# Reading a nanobody interface on ribosomal protein uL18

The nanobody in this tutorial covers a stretch of beta sheet and its flanking loops on the bacterial large ribosomal subunit protein uL18. This surface mixes exposed tyrosines and small nonpolar side chains with polar and charged groups.

Target sequence: MVSKVSVTRRAGRVRRKLKAVATERPRLSVYRSSKHIYAQVIDDVKGHTLAAASSLDKDLREKLKTGADVDAAGVVGKLIAERAKKAGIDKVVFDRGPYIYHGRVKALADAAREGGLEF

Starting nanobody: QVQLVESGGGMVQPGGSLRLSCAASGFTFSSQFMSWVRRAPGKGPEWVSTILEPFGYESYAESVEGRFTISRDNAKNTLYLQMNSLKPEDTALYYCAKGWGNPWDGYLDYWGQGTQVTVSS

Folding the sequences together gives this model.
């Protein structure tokens, strides 16, 4: 019988790697698709998302022509920084995932720094 | 005790649509990240979509973005997945899950038993 938590445990195990265990700061995690960009600030110790933002946000729909470009990534970066600071978070570890630090991923990160996140 | 019950699966032809439902109980539904995860034959679990209403946050895997829409009805404690333009590669057992995810990580505490979606001509 497969445990109902086996997939969750596997995903957490992969993220756990020695780097994550040593980290005291929340993680700014980025997921990018061909149409949108998504960001979360995650407390890996507690398994909680402390703030989230994406190019699909209702707050951004009127401001964005598309979720796919560098401008959208920058807007999402500023928004995640704002929301993280409201949650009391000013220092994070940037997790670019499998992406190269370039283009939209870099634009999001740069805007988050301009918005006050330290990483 | 947390319970998640999926329904709405079935057989459809390519290009068709289905709407999956997930009835949730045993926790405060409105304050949780909720996700859909699927398992195709012979493959491991694949994250599909996540929603967290307080932020207006929705996220989608690349493979389904633009075709699938996640939503929730907090009054009914029900999570939905509207699936349009279905393809044979969408064939899978679809699970509703409490928690969040993305293609390479996530924290999904509880899962339902799944509802089968089969897309074939």
């Amino acid at each position: 019988m497969v445990s109902k938590v086996s997939v969750t445990r596997r995903a957490g195990r992969v993220r756990r790697k020695l780097k994550a265990v040593a980290t005291e700061r929340p993680r700014l995690s980025v997921y990018r698709s061909s149409k949108h960009i998504y960001a979360q600030v995650i407390d890996d110790v507690k398994g909680h998302t402390l703030a989230a933002a994406s190019s699909l946000d209702k707050d951004l729909r009127e401001k964005l022509k598309t979720g796919a470009d560098v401008d959208a990534a920058g807007v999402v970066g500023k928004l995640i920084a704002e929301r993280a600071k409201k949650a009391g978070i000013d220092k994070v570890v940037f997790d670019r995932g499998p992406y190269i630090y370039h283009g939209r991923v870099k634009a999001l990160a740069d805007a988050a720094r301009e918005g006050g996140l330290e990483f | 005790q947390v319970q998640l019950v999926e329904s709405g699966g079935g057989m459809v032809q390519p290009g068709g649509s289905l709407r999956l439902s997930c009835a949730a109980s045993g926790f405060t539904f409105s304050s949780q990240f909720m996700s859909w995860v699927r398992r195709a034959p012979g493959k491991g679990p694949e994250w599909v979509s996540t929603i967290l209403e307080p932020f207006g946050y929705e996220s989608y895997a690349e493979s389904v973005e633009g075709r699938f829409t996640i939503s929730r009805d907090n009054a009914k404690n029900t999570l939905y997945l509207q699936m349009n333009s279905l393809k044979p590669e969408d064939t899978a057992l679809y699970y509703c899950a409490k928690g969040w995810g993305n293609p390479w990580d996530g924290y999904l505490d509880y899962w339902g038993q799944g509802t089968q979606v089969t897309v074939s001509s």

All structures here are models, and every verdict on binding is predicted from them rather than measured. Each mutant is compared with the parent sequence, meaning the best design up to that point.

## 1. Y57F + W100R

What happens when CDR2 loses a hydroxyl and a CDR3 tryptophan becomes arginine?

Prediction: The mutant is a far poorer predicted binder. In the parent sequence, Tyr57 rests on target Tyr38 and Ala52 through Ser54, while Trp100 meets target Ile42 and hydrogen-bonds to Thr49. The mutant cannot be placed reliably, so its contacts are unknown.

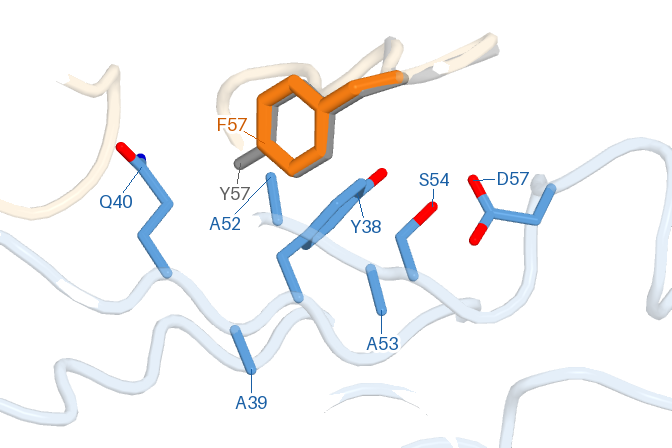
Y57F overlaid on the parent pose, with the old side chain gray, the new one orange and target residues, including Tyr38 and Ala52, blue. Dashes in these pictures mark polar contacts in a single prediction; the discussion ignores those that don't recur across predictions.

## 2. F55L

Can leucine stand in for the phenylalanine in CDR2?

Prediction: This is a predicted loss. Binder Phe55 lies against target Arg83, whereas the leucine mutant has no dependable pose. A flat ring may suit the arginine side chain better than a branched group does.

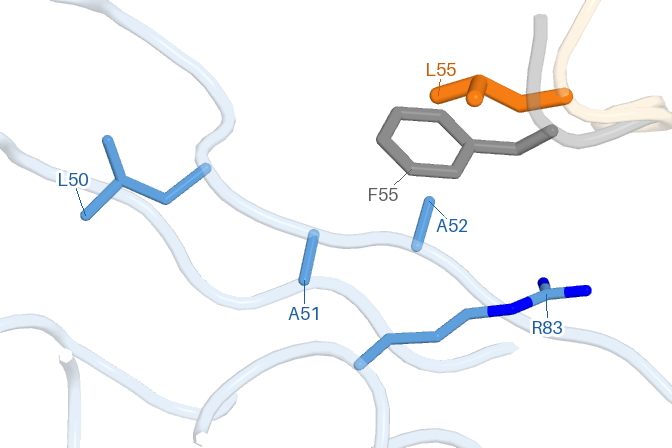
F55L overlaid on the parent pose, near target Ala51 and Arg83.

## 3. L52V + L108Y

What if one leucine shrinks to valine and another becomes tyrosine?

Prediction: The pair makes a better predicted binder and is carried forward. In CDR2, Val52 meets target Ala52, where leucine had no lasting contact. In CDR3, Tyr108 only grazes target Val5 and gives up leucine's backbone hydrogen bond to target Thr8.

As the nanobody shifts, its Phe55 reaches target Ala51 and its Trp100 engages target Gly47 and His48, although its Tyr107 loses a hydrogen bond to target Asp44. A closer fit along the sheet may explain the gain, but neither replacement can be credited alone.

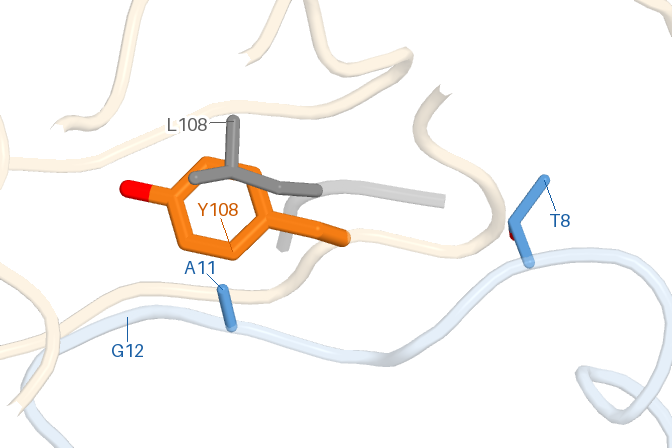
L108Y beside target Thr8, Ala11 and Gly12.

## 4. F55Y

Does adding a hydroxyl to the ring at binder position 55 matter?

Prediction: It brings a predicted gain, and Tyr55 joins the parent sequence. Both rings touch target Ala51 and Arg83, so the contacts do not explain the difference. Tyrosine might suit a partly polar setting while preserving the aromatic face.

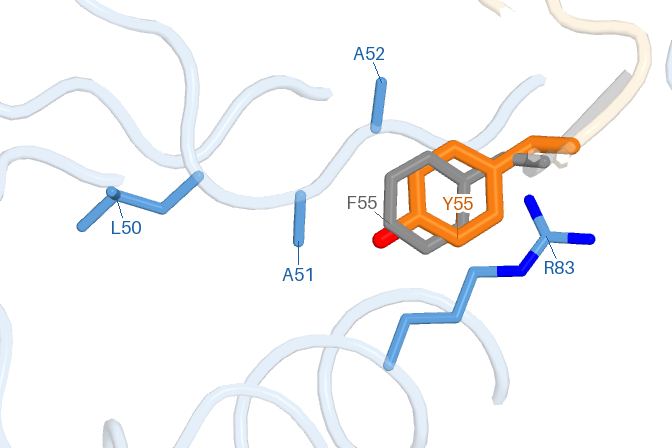
F55Y with target Leu50, Ala51, Ala52 and Arg83.

## 5. E58F + S59V

How does CDR2 respond when two polar neighbours turn hydrophobic?

Prediction: A large predicted loss follows. Binder Glu58 forms a salt bridge with target Arg61, while phenylalanine merely brushes target Tyr38 and Leu56. Binder Val59 keeps serine's contact with target Tyr38 and adds Tyr31, but the pose moves and binder Trp100 leaves target Gly47 and His48. The added hydrophobic surface apparently fails to repay these changes.

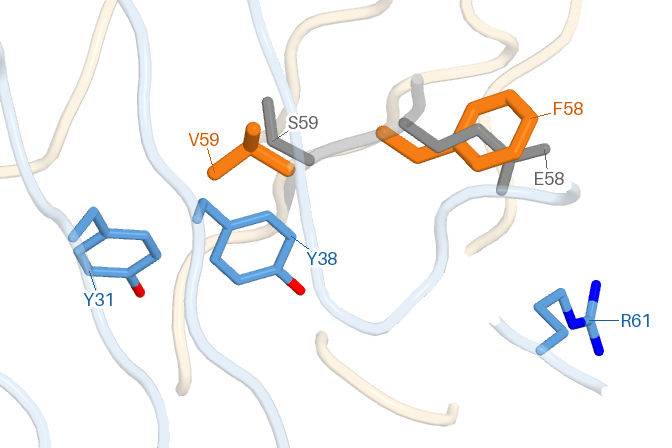
E58F + S59V near target Tyr31, Tyr38 and Arg61.

## 6. G101H + Y110W

What comes of enlarging two CDR3 residues?

Prediction: The result is a much poorer predicted binder. The backbone of binder Gly101 hydrogen-bonds to target Gln40, which histidine hardly contacts. Binder Trp110 skims target Thr8 and Arg10, where tyrosine had no stable partner. Glycine may let the loop approach the sheet closely, though this pair does not isolate its role.

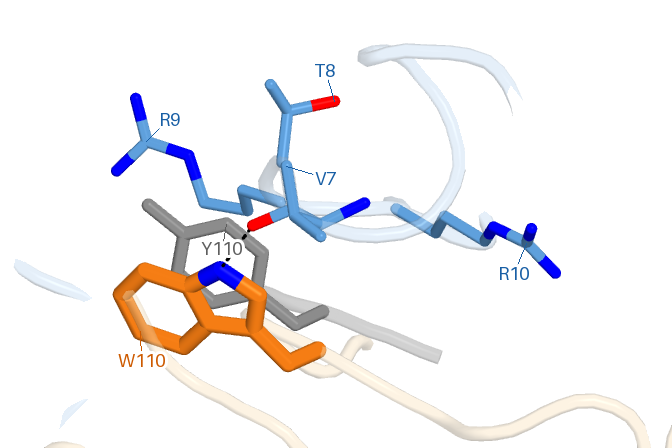
Y110W alongside target Val7 through Arg10.

## 7. F33A + G56N

Suppose CDR1 loses a ring while a CDR2 glycine gains a side chain: what follows?

Prediction: This mutant is a better predicted binder and becomes the parent sequence. Binder Phe33 pressed on target Thr49, which alanine scarcely reaches, and Asn56 drops glycine's faint contact with target Asp57.

In the shifted pose, binder Val52 settles on target Thr49 and Ala52, and binder Tyr57 adds target Gln40. Removing the ring may make room for this fit, although either replacement could be responsible. The gain comes despite losing the salt bridge to target Arg61 and binder Trp100's contacts with target Gly47 and His48.

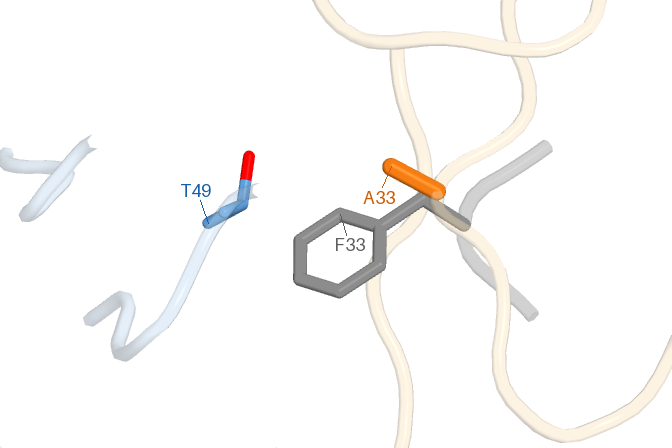
F33A next to target Thr49.

## 8. W100R + W104F

What if the CDR3 tryptophans become arginine and phenylalanine?

Prediction: Together they give a predicted loss. Binder Arg100 still meets target Ile42 and forms a salt bridge with Asp44, but sits near the target's positive Arg27. Binder Phe104 retains target Pro98 and Tyr99 while losing Val30, Tyr31 and Gly97. Charge repulsion and the smaller ring are both plausible costs.

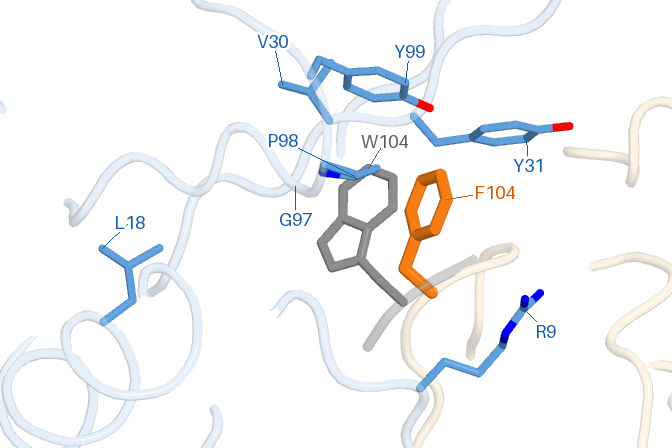
W104F among target Val30, Tyr31, Gly97, Pro98 and Tyr99.

## 9. Y57V + Y110V

How do valines fare in place of a CDR2 tyrosine and a CDR3 tyrosine?

Prediction: Predicted binding is about level, so the parent sequence stays. Binder Val57 keeps target Ala52 and Ala53 but no longer reaches Tyr38, Gln40 or Ser54. Binder position 110 has no regular partner either way, and Tyr55 slips from target Leu50 and Ala51. The contacts do not show why this costs so little.

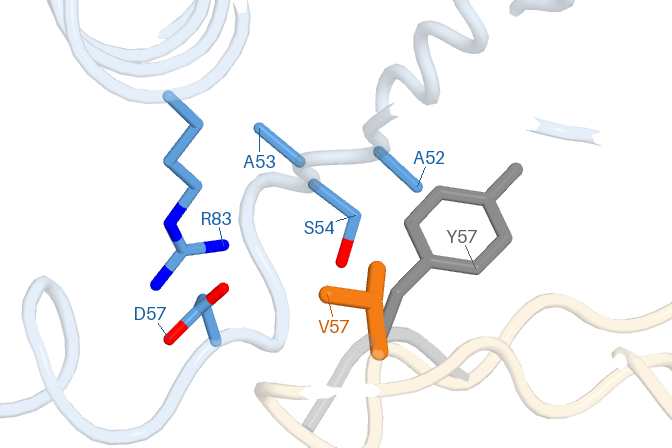
Y57V near target Ala52, Ala53 and Ser54, with the parent overlaid on the new pose.

## 10. Y55F + P103T

What is the effect of removing a CDR2 hydroxyl and exchanging the CDR3 proline for threonine?

Prediction: The predicted loss is large. In the parent sequence, Tyr55 now hydrogen-bonds to the backbone of target Leu50, and Pro103 leans on target Tyr31. No trustworthy pose emerges for the mutant. Phenylalanine cannot make that bond, and threonine may loosen the loop.

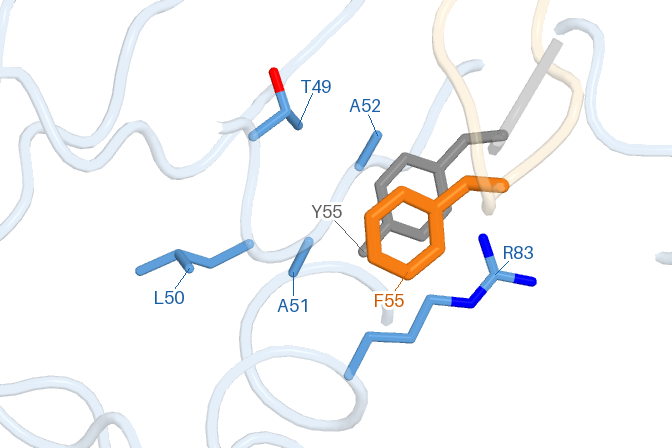
Y55F beside target Leu50, Ala51 and Arg83.

## 11. Y57W + W100F

What happens if one aromatic side chain grows while another shrinks?

Prediction: This is a far poorer predicted binder. Binder Trp57 keeps tyrosine's partners and adds a hydrogen bond to the backbone of target Ala53, while Phe100 extends from target Ile42 to Gly47 and His48. However, the nanobody moves, breaking hydrogen bonds from its Tyr55 and Gly101 to target Leu50 and Gln40. Local additions seem to be outweighed by disruption elsewhere.

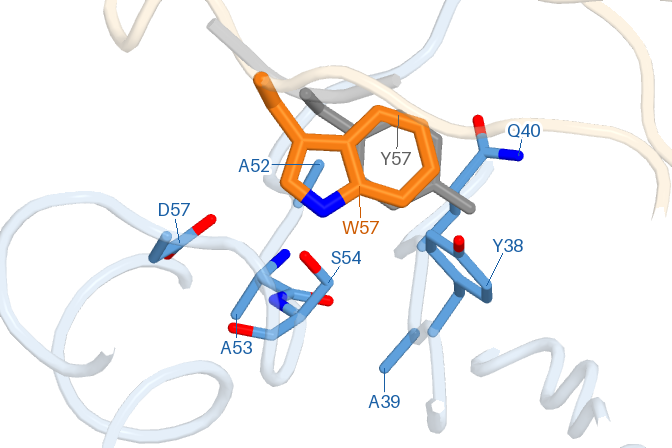
Y57W with target Tyr38, Gln40 and Ala53.

## 12. D105F

Can a hydrophobic ring take the place of an acidic CDR3 residue?

Prediction: The replacement yields a poorer predicted binder. Binder Asp105 forms a salt bridge with target Arg27, though it also lies near the target's Asp95. Phenylalanine instead lies against target Val14, Arg15 and Arg27, and binder Trp104 loses target Val30 and Gly97. The charge pair may help hold this loop in place.

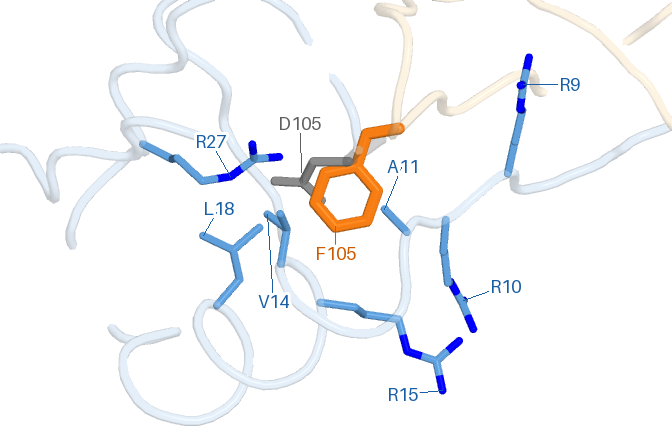
D105F near target Val14, Arg15 and Arg27.

## 13. D105E

What about a longer acid at the same position?

Prediction: There is essentially no predicted change, and aspartate stays. Binder Glu105 preserves the salt bridge to target Arg27 and adds one to Arg15, while remaining close to the target's Asp95. Together with mutant 12, this suggests that negative charge matters more here than exact length.

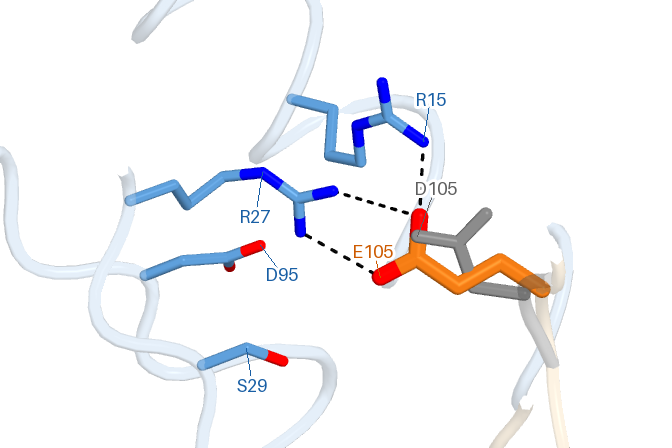
D105E near target Arg15, Arg27 and Asp95, with the parent overlaid on the new pose.

## 14. S59M + Y108H

How do methionine in CDR2 and histidine in CDR3 affect the design?

Prediction: They produce a large predicted loss. Binder Met59 extends beyond serine's partner, target Tyr38, to Tyr31, while neither residue at binder position 108 makes lasting contact. In the altered pose, binder Val52 leaves target Thr49 and Ala52, and the hydrogen bond to target Leu50 breaks. As in mutant 5, extra bulk at binder position 59 may displace the nanobody.

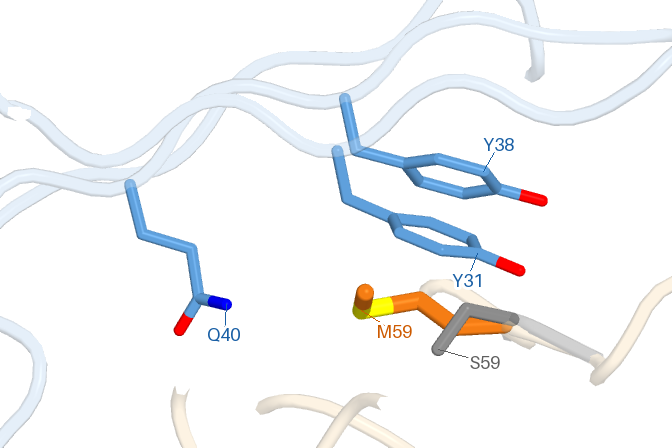
S59M beside target Tyr31, Tyr38 and Gln40, with the parent overlaid on the new pose.

## 15. Y55L + P103L

What if leucine replaces both a CDR2 tyrosine and the CDR3 proline?

Prediction: A much poorer predicted binder results. The replacements remove the ring lying against target Ala51 and Arg83, the hydroxyl bonded to target Leu50 and the proline on target Tyr31. The mutant's placement is too uncertain to say what either leucine does.

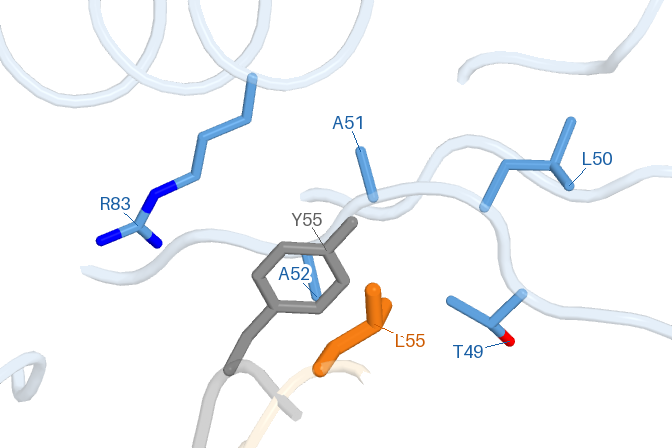
Y55L near target Leu50, Ala51 and Arg83.

## 16. A33W + P103Y

What do added aromatic rings in CDR1 and CDR3 do?

Prediction: The pair brings a steep predicted loss. Like alanine, binder Trp33 only brushes target Thr49, adding a faint touch on Gln40. Binder Tyr103 keeps proline's partner, target Tyr31. The pose changes, parting binder Val52 from target Ala52 and binder Gly101 from target Gln40, perhaps because the rings need more room.

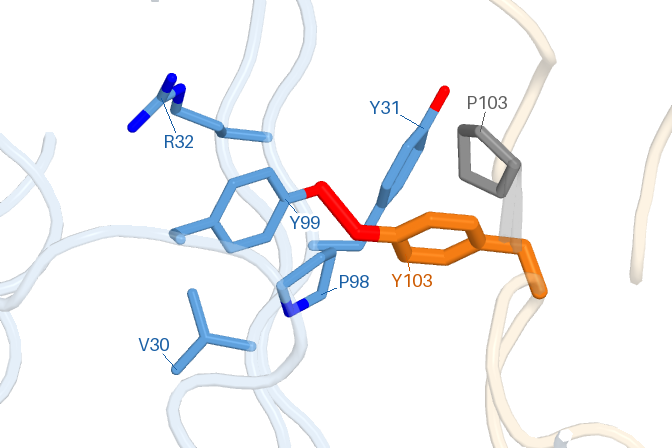
P103Y by target Tyr31, Pro98 and Tyr99, with the parent overlaid on the new pose.

## 17. P103N

How does the design fare when only the proline changes, to asparagine?

Prediction: It becomes a poorer predicted binder. Asparagine still touches target Tyr31, but neighbouring binder Trp104 trades its packing against target Val30 and Tyr31 for a hydrogen bond to that valine's backbone and contact with target Asp95. Proline's rigidity may serve to position the tryptophan.

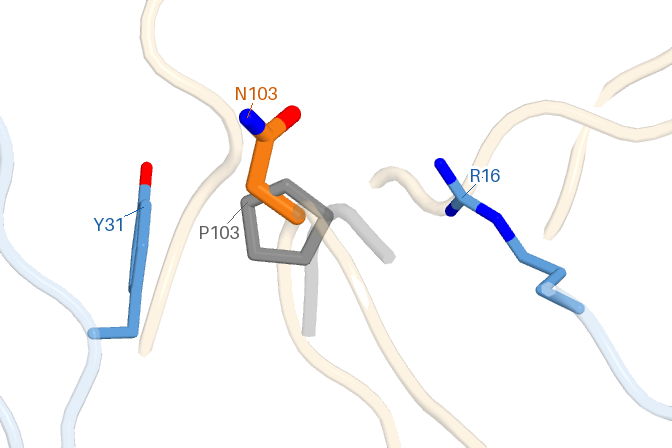
P103N with target Arg16 and Tyr31.

## 18. Y55F + Y107N

What follows when two tyrosines become phenylalanine and asparagine?

Prediction: Predicted binding is roughly unchanged, and the parent sequence is kept. Binder Phe55 loses the hydrogen bond to target Leu50 but lies along Leu50 through Ala52 and bonds through its own backbone to target Arg83. In CDR3, Asn107 gives up most of tyrosine's contact with target Arg13 and Gly47. The hydroxyl at binder position 55 thus appears dispensable in some settings.

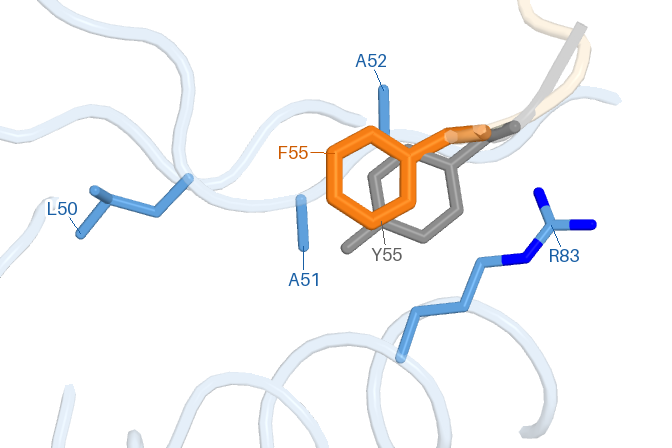
Y55F near target Leu50, Ala52 and Arg83, with the parent overlaid on the new pose.

## 19. Y57L + Y108N

What if a different pair of tyrosines becomes leucine and asparagine?

Prediction: The mutant shows a large predicted loss. Binder Leu57 holds target Ala52 through Ser54 but loses Tyr38 and Gln40, while binder position 108 remains without a steady partner. Hydrogen bonds to target Leu50 and Gln40 disappear as the pose shifts. Since valine was tolerated in mutant 9, losing the ring at binder position 57 is unlikely to be the whole explanation.

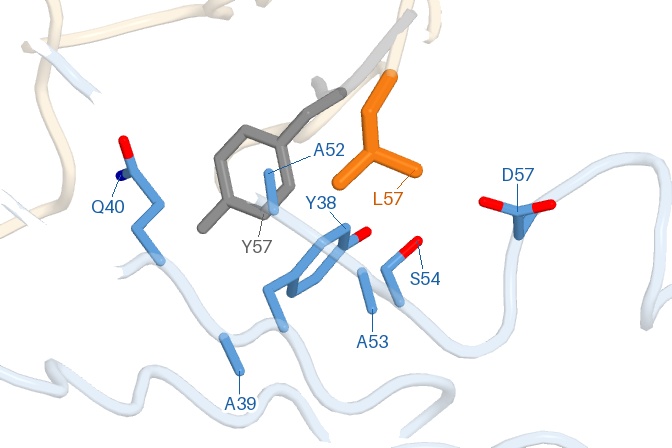
Y57L among target Tyr38, Gln40, Ala52 and Ser54.

## What the predictions favour on this target

The best design is mutant 7, which carries F33A + L52V + F55Y + G56N + L108Y and is a far better predicted binder than the start. Its interface is modelled with confidence.

Final nanobody: QVQLVESGGGMVQPGGSLRLSCAASGFTFSSQAMSWVRRAPGKGPEWVSTIVEPYNYESYAESVEGRFTISRDNAKNTLYLQMNSLKPEDTALYYCAKGWGNPWDGYYDYWGQGTQVTVSS

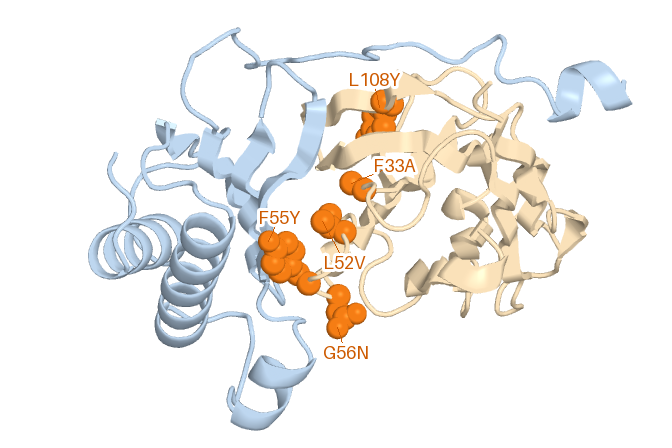
The final complex, with the target pale blue, the binder pale orange and side chains that differ from the start as orange spheres.

In CDR2, the predictions favour an aromatic ring at position 55, preferably tyrosine, against target Ala51 and Arg83. The best design also places compact Val52 over target Thr49 and Ala52, Tyr57 across the sheet and small Ser59 on target Tyr38, with alanine at CDR1 position 33. These last choices were examined only in paired replacements. Framework Glu62 and Glu65 supply hydrogen bonds around target Tyr31 to Tyr38, but were never varied.

In CDR3, the favoured arrangement has Trp100 on target Ile42, Gly101 bonded to target Gln40, Pro103 on target Tyr31, Trp104 spanning target Val30 and Pro98, and an acid at position 105 facing target Arg27. The proline and the acid have the most direct support, from single replacements.

The predictions argue against leucine at binder position 55, replacing the CDR3 proline and putting a hydrophobic ring in place of that acid. Less directly, they discourage bulk at binder positions 33, 59 and 101. Extra local contacts often accompany a predicted loss, so a replacement is best judged by how the whole nanobody sits afterwards.